The target is integrase, with this sequence: MGKVVTFRTTARRDESWAVVAFTGRGTRIASIYPTRAAAEADCEWRNRQVAAYRNFLERNEIAIPRHTIRPYRRADLPRAWRPLPALGFLHGQC

The starting antibody Fv, numbered sequentially along each chain: VH: EVQLQQSGAELVRPGASVKLSCTASGFTFTTYPMHWVKQRPEQGLEWIGRIFAIPGNTRYAPKFQDKATITADTSSNTAYLQLSSLTSEDTAVYYCTRDLYTLPITLDYWGQGTTLTVSS VL: DIQMTQTTSSLSASLGDRVTISCRASQDISMFLNWYQQKPDGTVKLLIYYASDLESGVPSRFSGSGSGTDYSLTISNLEQEDIATYFCQQGLKDTLTFGGGTKLEIK

Computed backbone of the complex, before any changes:
């Protein structure tokens, strides 16, 4: 799992702000927003959901996911992409 | 396909209790919180509360804290809404709905609704 | 709790019209707002999430806009199937609240 990721701090004109989930099986785009502030709010919210379920995750030996934000082109998302449920990484959700 | 199939209409007397059901299919039941919403014509849509089927934790709107009990059964993929001490104010259509579990909090699939009539 | 207000409770329009339905929040909800359509038979569907993003399968004649406390749903080129009641909902706070609904009728 790539725990350390370096991202740009500014978005290009064709970019939005993605929330990236880091799991024991890699990275996934969890959500995407036109503003940095919205992505930061979502990222913080997702980290709070994970914290609320910490005992469940540890009991089932599931790696604790982390979330961060990065610039990302919405056009690069798969056509069928949908926002990831806050605990969707547990069930292989796209 | 995602489906939420709700139990049939209920006619009950004041003071009784009722338990409404909502059976989910087409998705992993434990990934998504399930919500209940009440609709009376003069009051529109009112959020009652939600449950995470595992570990079973709930949250309720203050108005429903002492009226409603939400439970879930993972073996049958079914959420339940129990309403106690029924009065005429409880006459309404009740919807179950799936929470996408994203921000904004978004209710992306809705059951067909269950009509509850409370009359003497 | 965040109060959601739809001041217009019913609205009449003709086929082909452009219709705008308004929704106001009691505080800044930062575009964390959704729109739902309830058909006369009671069927409820998500139309728009995050103020302006269309749910899959929703016709492009539906659009959402707004920021802060003021939001709107626009239906261009009104069709018969659009007869419904439309609700806004804030998704910022855990205690969800809905607007009172706007019933759309065809003249």
């Amino acid at each position: 799992m790539g725990k350390v990721v370096t991202f740009r701090t500014t978005a290009r004109r064709d970019e939005s702000w993605a929330v990236v989930a880091f799991t024991g099986r890699g990275t996934r785009i969890a959500s995407i927003y036109p503003t940095r502030a919205a992505a930061e709010a979502d990222c913080e919210w997702r980290n709070r959901q994970v914290a609320a379920y910490r005992n469940f995750l540890e009991r089932n030996e599931i790696a604790i996911p982390r979330h961060t934000i990065r610039p990302y082109r919405r056009a690069d998302l798969p056509r069928a992409w949908r926002p990831l449920p806050a605990l969707g990484f547990l069930h292989g959700q796209c | 396909e995602v489906q939420l199939q709700q139990s049939g209409a209920e006619l009950v007397r004041p003071g009784a209790s009722v338990k409404l059901s909502c059976t989910a299919s087409g998705f992993t039941f434990t990934t998504y919180p399930m919500h209940w919403v009440k609709q009376r014509p003069e009051q529109g849509l009112e959020w009652i509360g939600r449950i995470f089927a595992i570990p079973g934790n709930t949250r309720y709107a203050p108005k429903f804290q002492d009226k409603a009990t939400i439970t879930a059964d993972t073996s049958s993929n079914t959420a339940y809404l129990q309403l106690s001490s029924l009065t005429s104010e409880d006459t309404a259509v009740y919807y179950c709905t799936r929470d996408l579990y994203t921000l904004p909090i978004t209710l992306d699939y809705w059951g067909q609704g269950t009509t509850l009539t409370v009359s003497s | 709790d965040i109060q959601m207000t739809q001041t217009t409770s019913s609205l009449s329009a003709s086929l082909g019209d452009r219709v705008t339905i308004s929704c106001r929040a009691s505080q800044d909800i930062s575009m964390f707002l959704n729109w739902y359509q309830q058909k006369p038979d009671g069927t409820v569907k998500l139309l728009i999430y995050y103020a302006s993003d269309l749910e899959s399968g929703v016709p492009s004649r539906f659009s959402g806009s707004g920021s802060g406390t003021d939001y709107s749903l626009t239906i261009s080129n009104l069709e018969q199937e659009d007869i419904a009641t439309y609700f806004c909902q804030q998704g910022l706070k855990d205690t969800l609240t809905f607007g009172g609904g706007t019933k759309l009728e065809i003249k």

Every structure and binding effect here is computed, and however plausible, none has been measured.

## Round 1: Two tyrosines

What happens with heavy-chain Y32M/Y101V? The pair is disfavored by the calculation, so the starting design remains the parent. Y101 lies against the target's W45, Q49 and P85–L87 and hydrogen-bonds to Q49, whereas valine holds only A86, backbone hydrogen bond included. M32 also gives up the tyrosine's contact with target P85, so either mutation could be responsible.

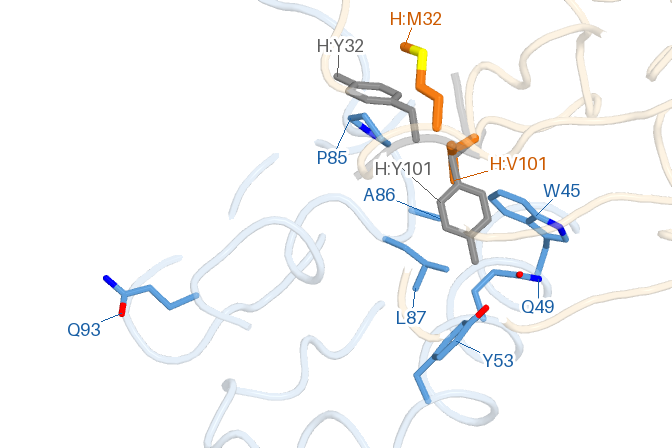
Heavy-chain Y32M/Y101V near target W45, Q49 and P85, with old side chains gray, new ones orange and target residues blue. In every panel, a dashed line is a polar contact in that particular model; only those that persist from model to model count as bonds in the text.

## Round 2: A ring in CDR-H2

How does heavy-chain P55F fare? It is a predicted gain and becomes the parent. Both residues touch target Y53, but phenylalanine probably offers that ring a broader surface. Heavy-chain N57 loses its hydrogen bond to Y53, while light-chain D53 gains a salt bridge with target R74.

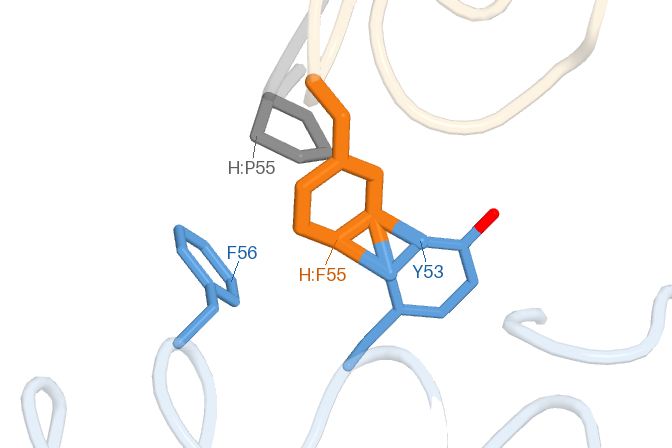
Heavy-chain P55F beside target Y53 and F56.

## Round 3: Leucines and isoleucines

What does heavy-chain I54L/L100I/I105Y do? The modelled interface improves, and all three mutations carry forward. Y105 reaches target W45, where isoleucine had no stable contact. Position 54 stays on target F56, and position 100 loses its faint contacts. The new aromatic pairing is a tempting explanation, but the pose also shifts, and heavy-chain N57 and T102 pick up hydrogen bonds to target Y53 and R46.

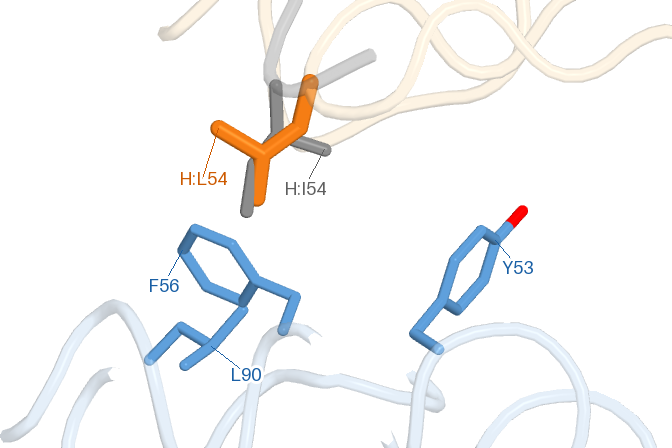
Heavy-chain I54L near target Y53, F56 and L90.

## Round 4: Branching at position 54

Does reverting with heavy-chain L54I matter? The prediction is essentially unchanged, and the parent keeps leucine. Either isomer rests on target F56, suggesting that the previous gain owes more to the other two mutations.

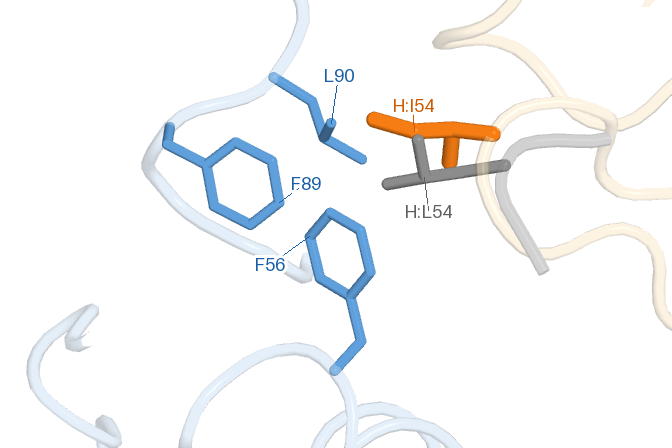
Heavy-chain L54I near target F56, F89 and L90.

## Round 5: Serine in CDR-H2

What about heavy-chain F55S? This variant is expected to be a weaker binder and is dropped. The parent's phenylalanine now spans target Y53 and F56, while serine touches only Y53. The pose shifts and heavy-chain N57 loses its hydrogen bond. A small polar group seems poor cover for this aromatic patch.

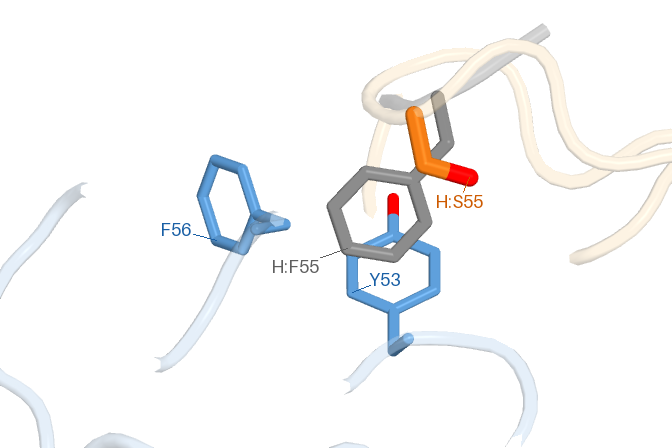
Heavy-chain F55S beside target Y53 and F56.

## Round 6: One methyl group

What comes of heavy-chain T31S? The calculation favors it, making it the new parent. Threonine only grazes target H91, but serine settles against L90 and forms a hydrogen bond with H91 involving the backbone. Removing the methyl may let the loop sit closer.

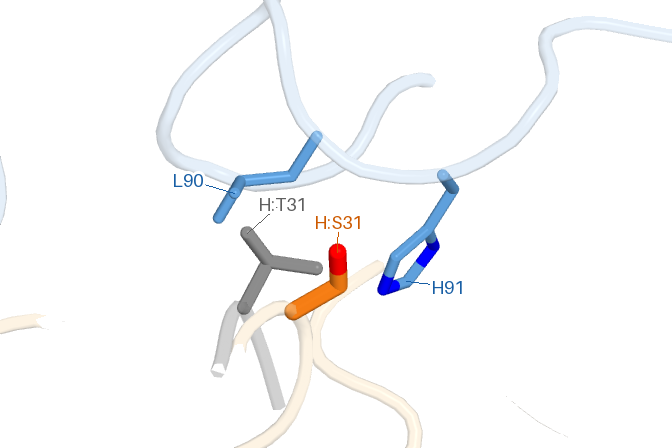
Heavy-chain T31S next to target L90 and H91.

## Round 7: Rearranging CDR-H2

How does the target take heavy-chain F52I/L54F/F55Y? The modelled interface deteriorates sharply, and the parent stands. Position 52 keeps target Y53 but trades L90 for L87, position 54 leaves F56 and F89 for H91, and position 55 loses L87. The hydrophobic fit appears disrupted, though no single mutation can be blamed.

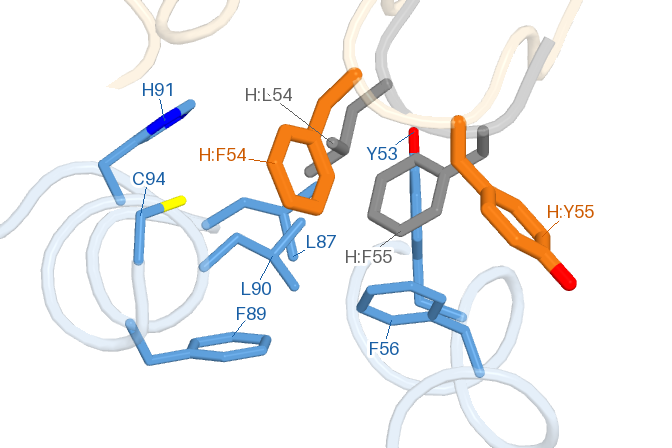
Heavy-chain L54F/F55Y near target Y53, F56, F89 and H91.

## Round 8: Tryptophan at position 52

What is the effect of heavy-chain F52W alone? It brings a predicted loss and is not kept. Phenylalanine bridges target Y53 and L90, while tryptophan retains just Y53. Neighboring heavy-chain L54 and F55 lose target F89 and L87, respectively, as though the larger ring displaces the loop.

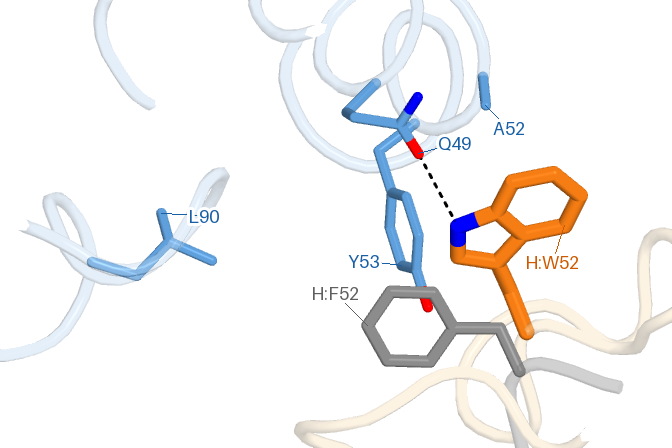
Heavy-chain F52W near target Y53 and L90.

## Round 9: Tryptophan at position 55

And the same substitution three residues along, heavy-chain F55W? It is disfavored by the calculation, leaving the parent in place. Tryptophan still covers target Y53 and F56 but misses L87, and heavy-chain F52 and Y101 both slip off target L90. Shape seems to count for more here than sheer aromatic area.

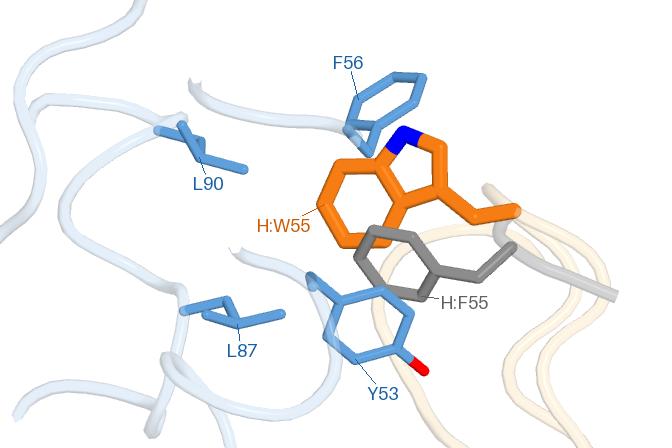
Heavy-chain F55W among target Y53, F56, L87 and L90.

## Round 10: Two hydroxyls

Where does heavy-chain S31K/T102L lead? To a large predicted loss, so neither mutation is kept. Lysine stays on target L90, bonding to its backbone in place of serine's bond with H91. L102 preserves the backbone hydrogen bond to target R46 but retains only P85 of the P83–P85 stretch that threonine covers. Both sites may prefer compact residues, though the pair cannot be separated.

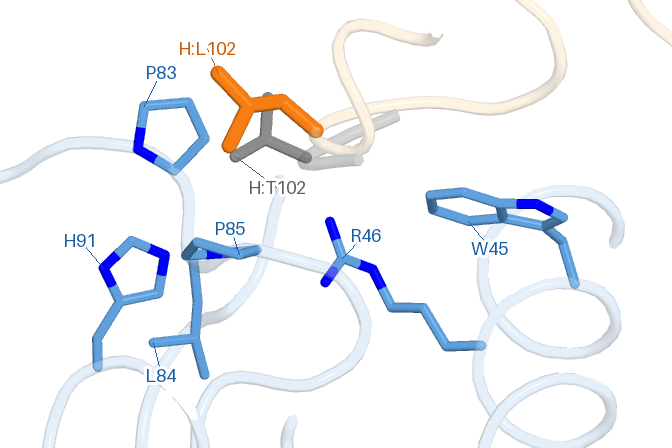
Heavy-chain T102L near target R46, P83, L84 and P85.

## Round 11: The CDR-H3 proline

What follows from heavy-chain P104I? A much weaker binder is expected, and proline stays. It nestles against target D42 and W45, whereas isoleucine merely brushes Y33. The pose shifts, and CDR-H2 loses contacts with target F89 and L90. Proline restricts the backbone, so it probably shapes the loop as well as supplying surface.

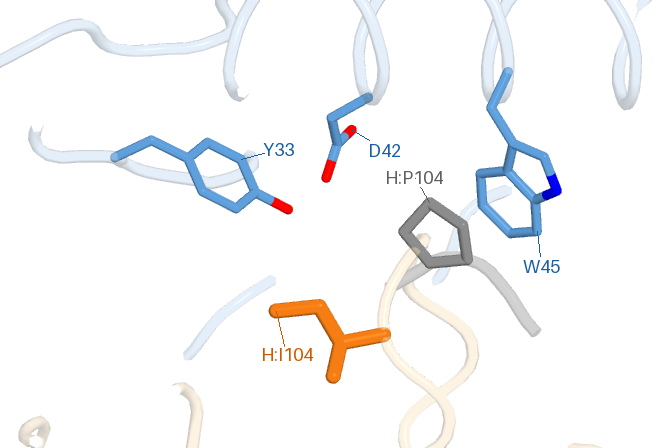
Heavy-chain P104I near target Y33, D42 and W45.

## Round 12: A mutation in each chain

How does heavy-chain N57D do together with light-chain M31G? The pair is favored by the calculation and joins the parent. Like asparagine, D57 lies against target Y53 and hydrogen-bonds to it, while light-chain position 31 has no lasting contact either way. A carboxylate can be a stronger acceptor for a tyrosine hydroxyl, but the contacts themselves do not explain the gain.

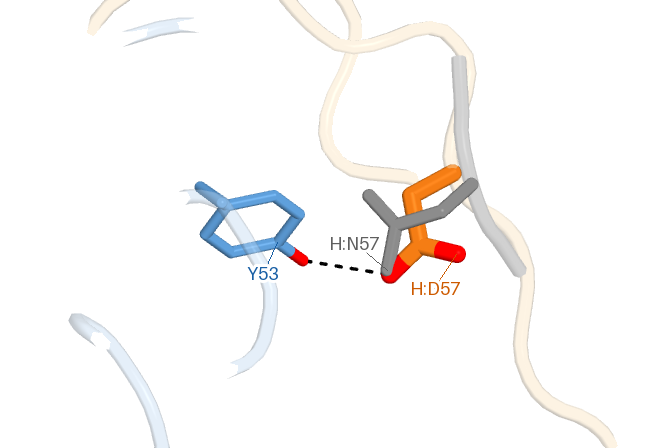
Heavy-chain N57D beside target Y53.

## Round 13: The CDR-L1 ring

What does light-chain F32W bring? The modelled interface deteriorates badly, and the mutation is discarded. Phenylalanine sits against target Y33, A38 and A41, and tryptophan exchanges A38 for D42. The flat helix surface formed by those alanines may fit the smaller ring better.

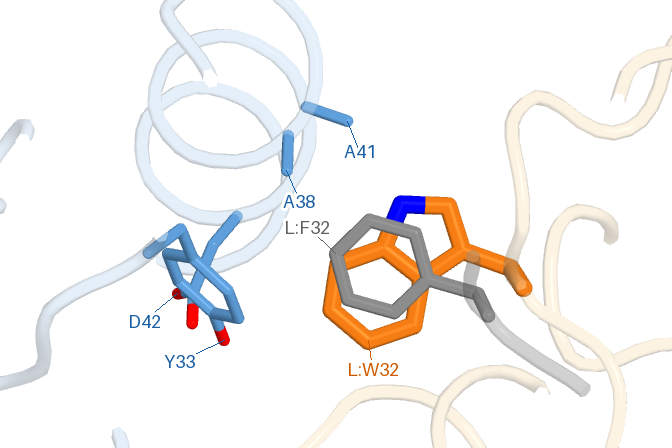
Light-chain F32W against target Y33, A38, A41 and D42.

## Round 14: Three loops at once

What if heavy-chain F55R is combined with light-chain S30T/Y50M? The calculation strongly disfavors the set, and the parent is unchanged. The antibody adopts a different pose altogether. R55 abandons the target's Y53 patch for E15, P71 and R73, while T30 meets target R66 and M50 meets F22. Putting a charge on a hydrophobic patch is a plausible cause, though not an isolated one.

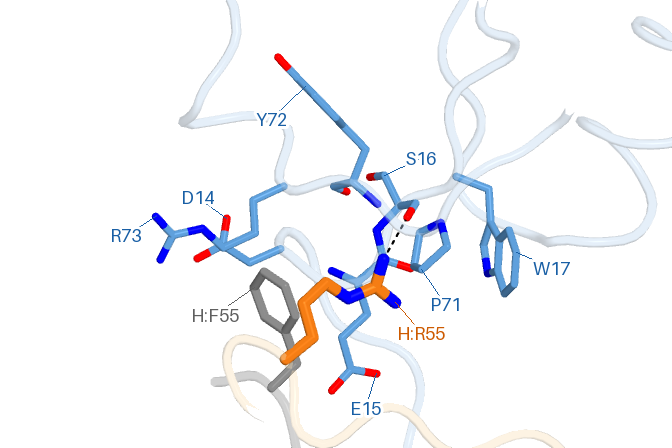
Heavy-chain F55R near target E15, P71 and R73, with the old binder laid onto the new pose.

## Round 15: Arginine out, arginine in

What is the outcome of heavy-chain R50I/Y101R? The predicted loss is large, so the parent stays. Position 50 gives up only a glancing contact with target Y53. R101 keeps the backbone bond to target A86 and finds P85 and Q93, but loses W45, Q49, L87 and L90 as the pose shifts. As in round 1, that backbone bond seems insufficient without the tyrosine ring.

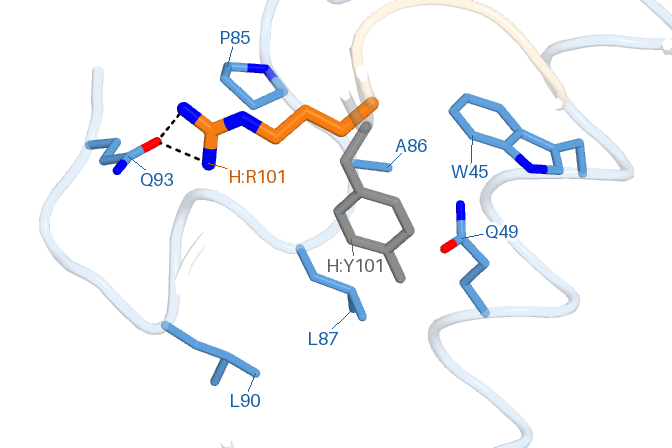
Heavy-chain Y101R among target W45, Q49, A86 and Q93.

## Round 16: Smaller residues in CDR-H3

How about heavy-chain P104G/Y105V? The result is expected to bind more weakly and is set aside. The parent's proline and tyrosine both lean on target W45, but neither replacement holds a contact, and the pose shifts. Lost packing and glycine's flexibility could both contribute.

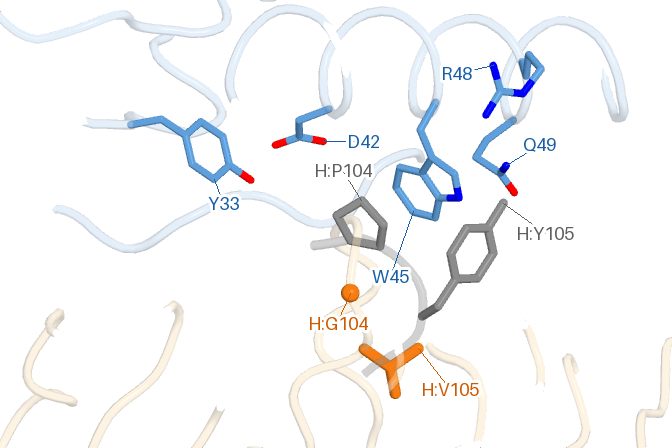
Heavy-chain P104G/Y105V near target D42 and W45.

## Round 17: Three aromatic positions

What results from heavy-chain F52L/F55Y/Y105D? The modelled interface deteriorates greatly, and none of the three is retained. L52 loses target L90 and only skims Y53, Y55 holds F56 alone, and D105 hardly reaches W45. Thinner coverage of both the Y53 and W45 regions probably explains the drop.

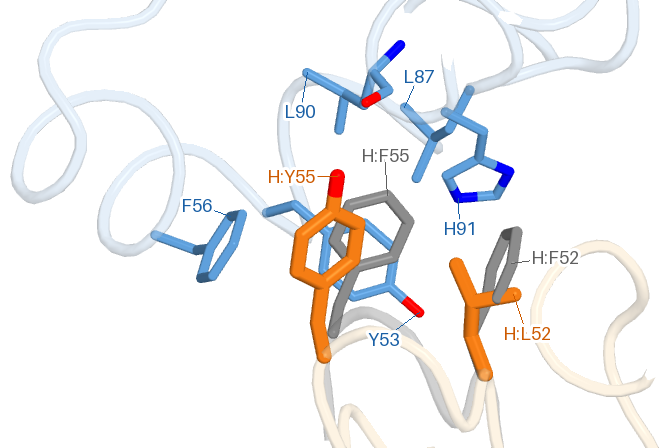
Heavy-chain F52L/F55Y near target Y53, F56 and L90, with the old binder laid onto the new pose.

## Round 18: Methionine in CDR-L2

What does light-chain Y50M do on its own? The calculation is about neutral, and the parent keeps tyrosine. Methionine holds target Y33 but releases P34 and A38, apparently at little cost. This mutation alone therefore does not account for round 14.

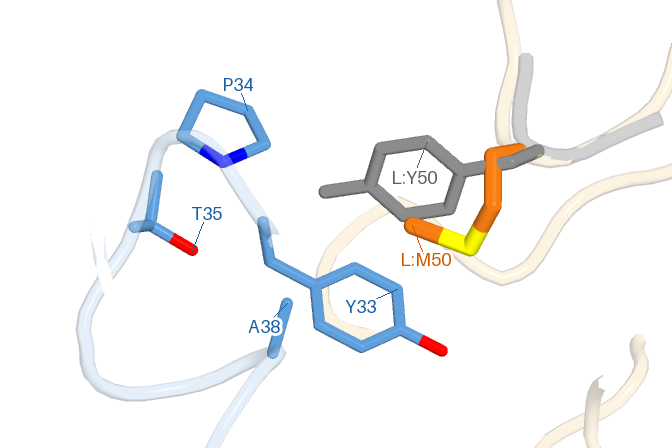
Light-chain Y50M near target Y33, P34 and A38.

## What the target wants

The best design comes from round 12 and is expected to be a much stronger binder than the start. It carries heavy-chain T31S/I54L/P55F/N57D/L100I/I105Y and light-chain M31G.

Its sequence is: VH: EVQLQQSGAELVRPGASVKLSCTASGFTFTSYPMHWVKQRPEQGLEWIGRIFALFGDTRYAPKFQDKATITADTSSNTAYLQLSSLTSEDTAVYYCTRDIYTLPYTLDYWGQGTTLTVSS VL: DIQMTQTTSSLSASLGDRVTISCRASQDISGFLNWYQQKPDGTVKLLIYYASDLESGVPSRFSGSGSGTDYSLTISNLEQEDIATYFCQQGLKDTLTFGGGTKLEIK

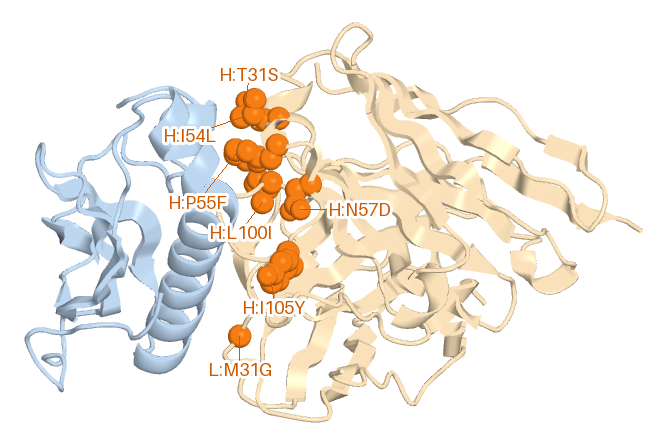
The final complex, with the target pale blue, the binder pale orange and side chains that differ from the start as orange spheres.

The predictions favor close hydrophobic coverage of the target's Y53, F56, L87, F89 and L90. On the heavy chain, that means phenylalanine at 52 and 55 and leucine or isoleucine at 54, flanked by a small serine at 31 and a hydrogen-bond partner for target Y53 at 57.

Around target W45, they favor heavy-chain Y101, P104 and Y105, with compact T102 bonding to target R46 and covering P83–P85. The proline has the most direct support, since the others were changed only in combinations. Light-chain F32 suits the target's Y33, A38 and A41, while light-chain position 50 tolerates methionine.

The calculations argue against tryptophan at any of the three phenylalanine sites, serine at heavy-chain 55 and replacing the proline. Less directly, they also discourage charged residues in place of the contacting aromatic rings.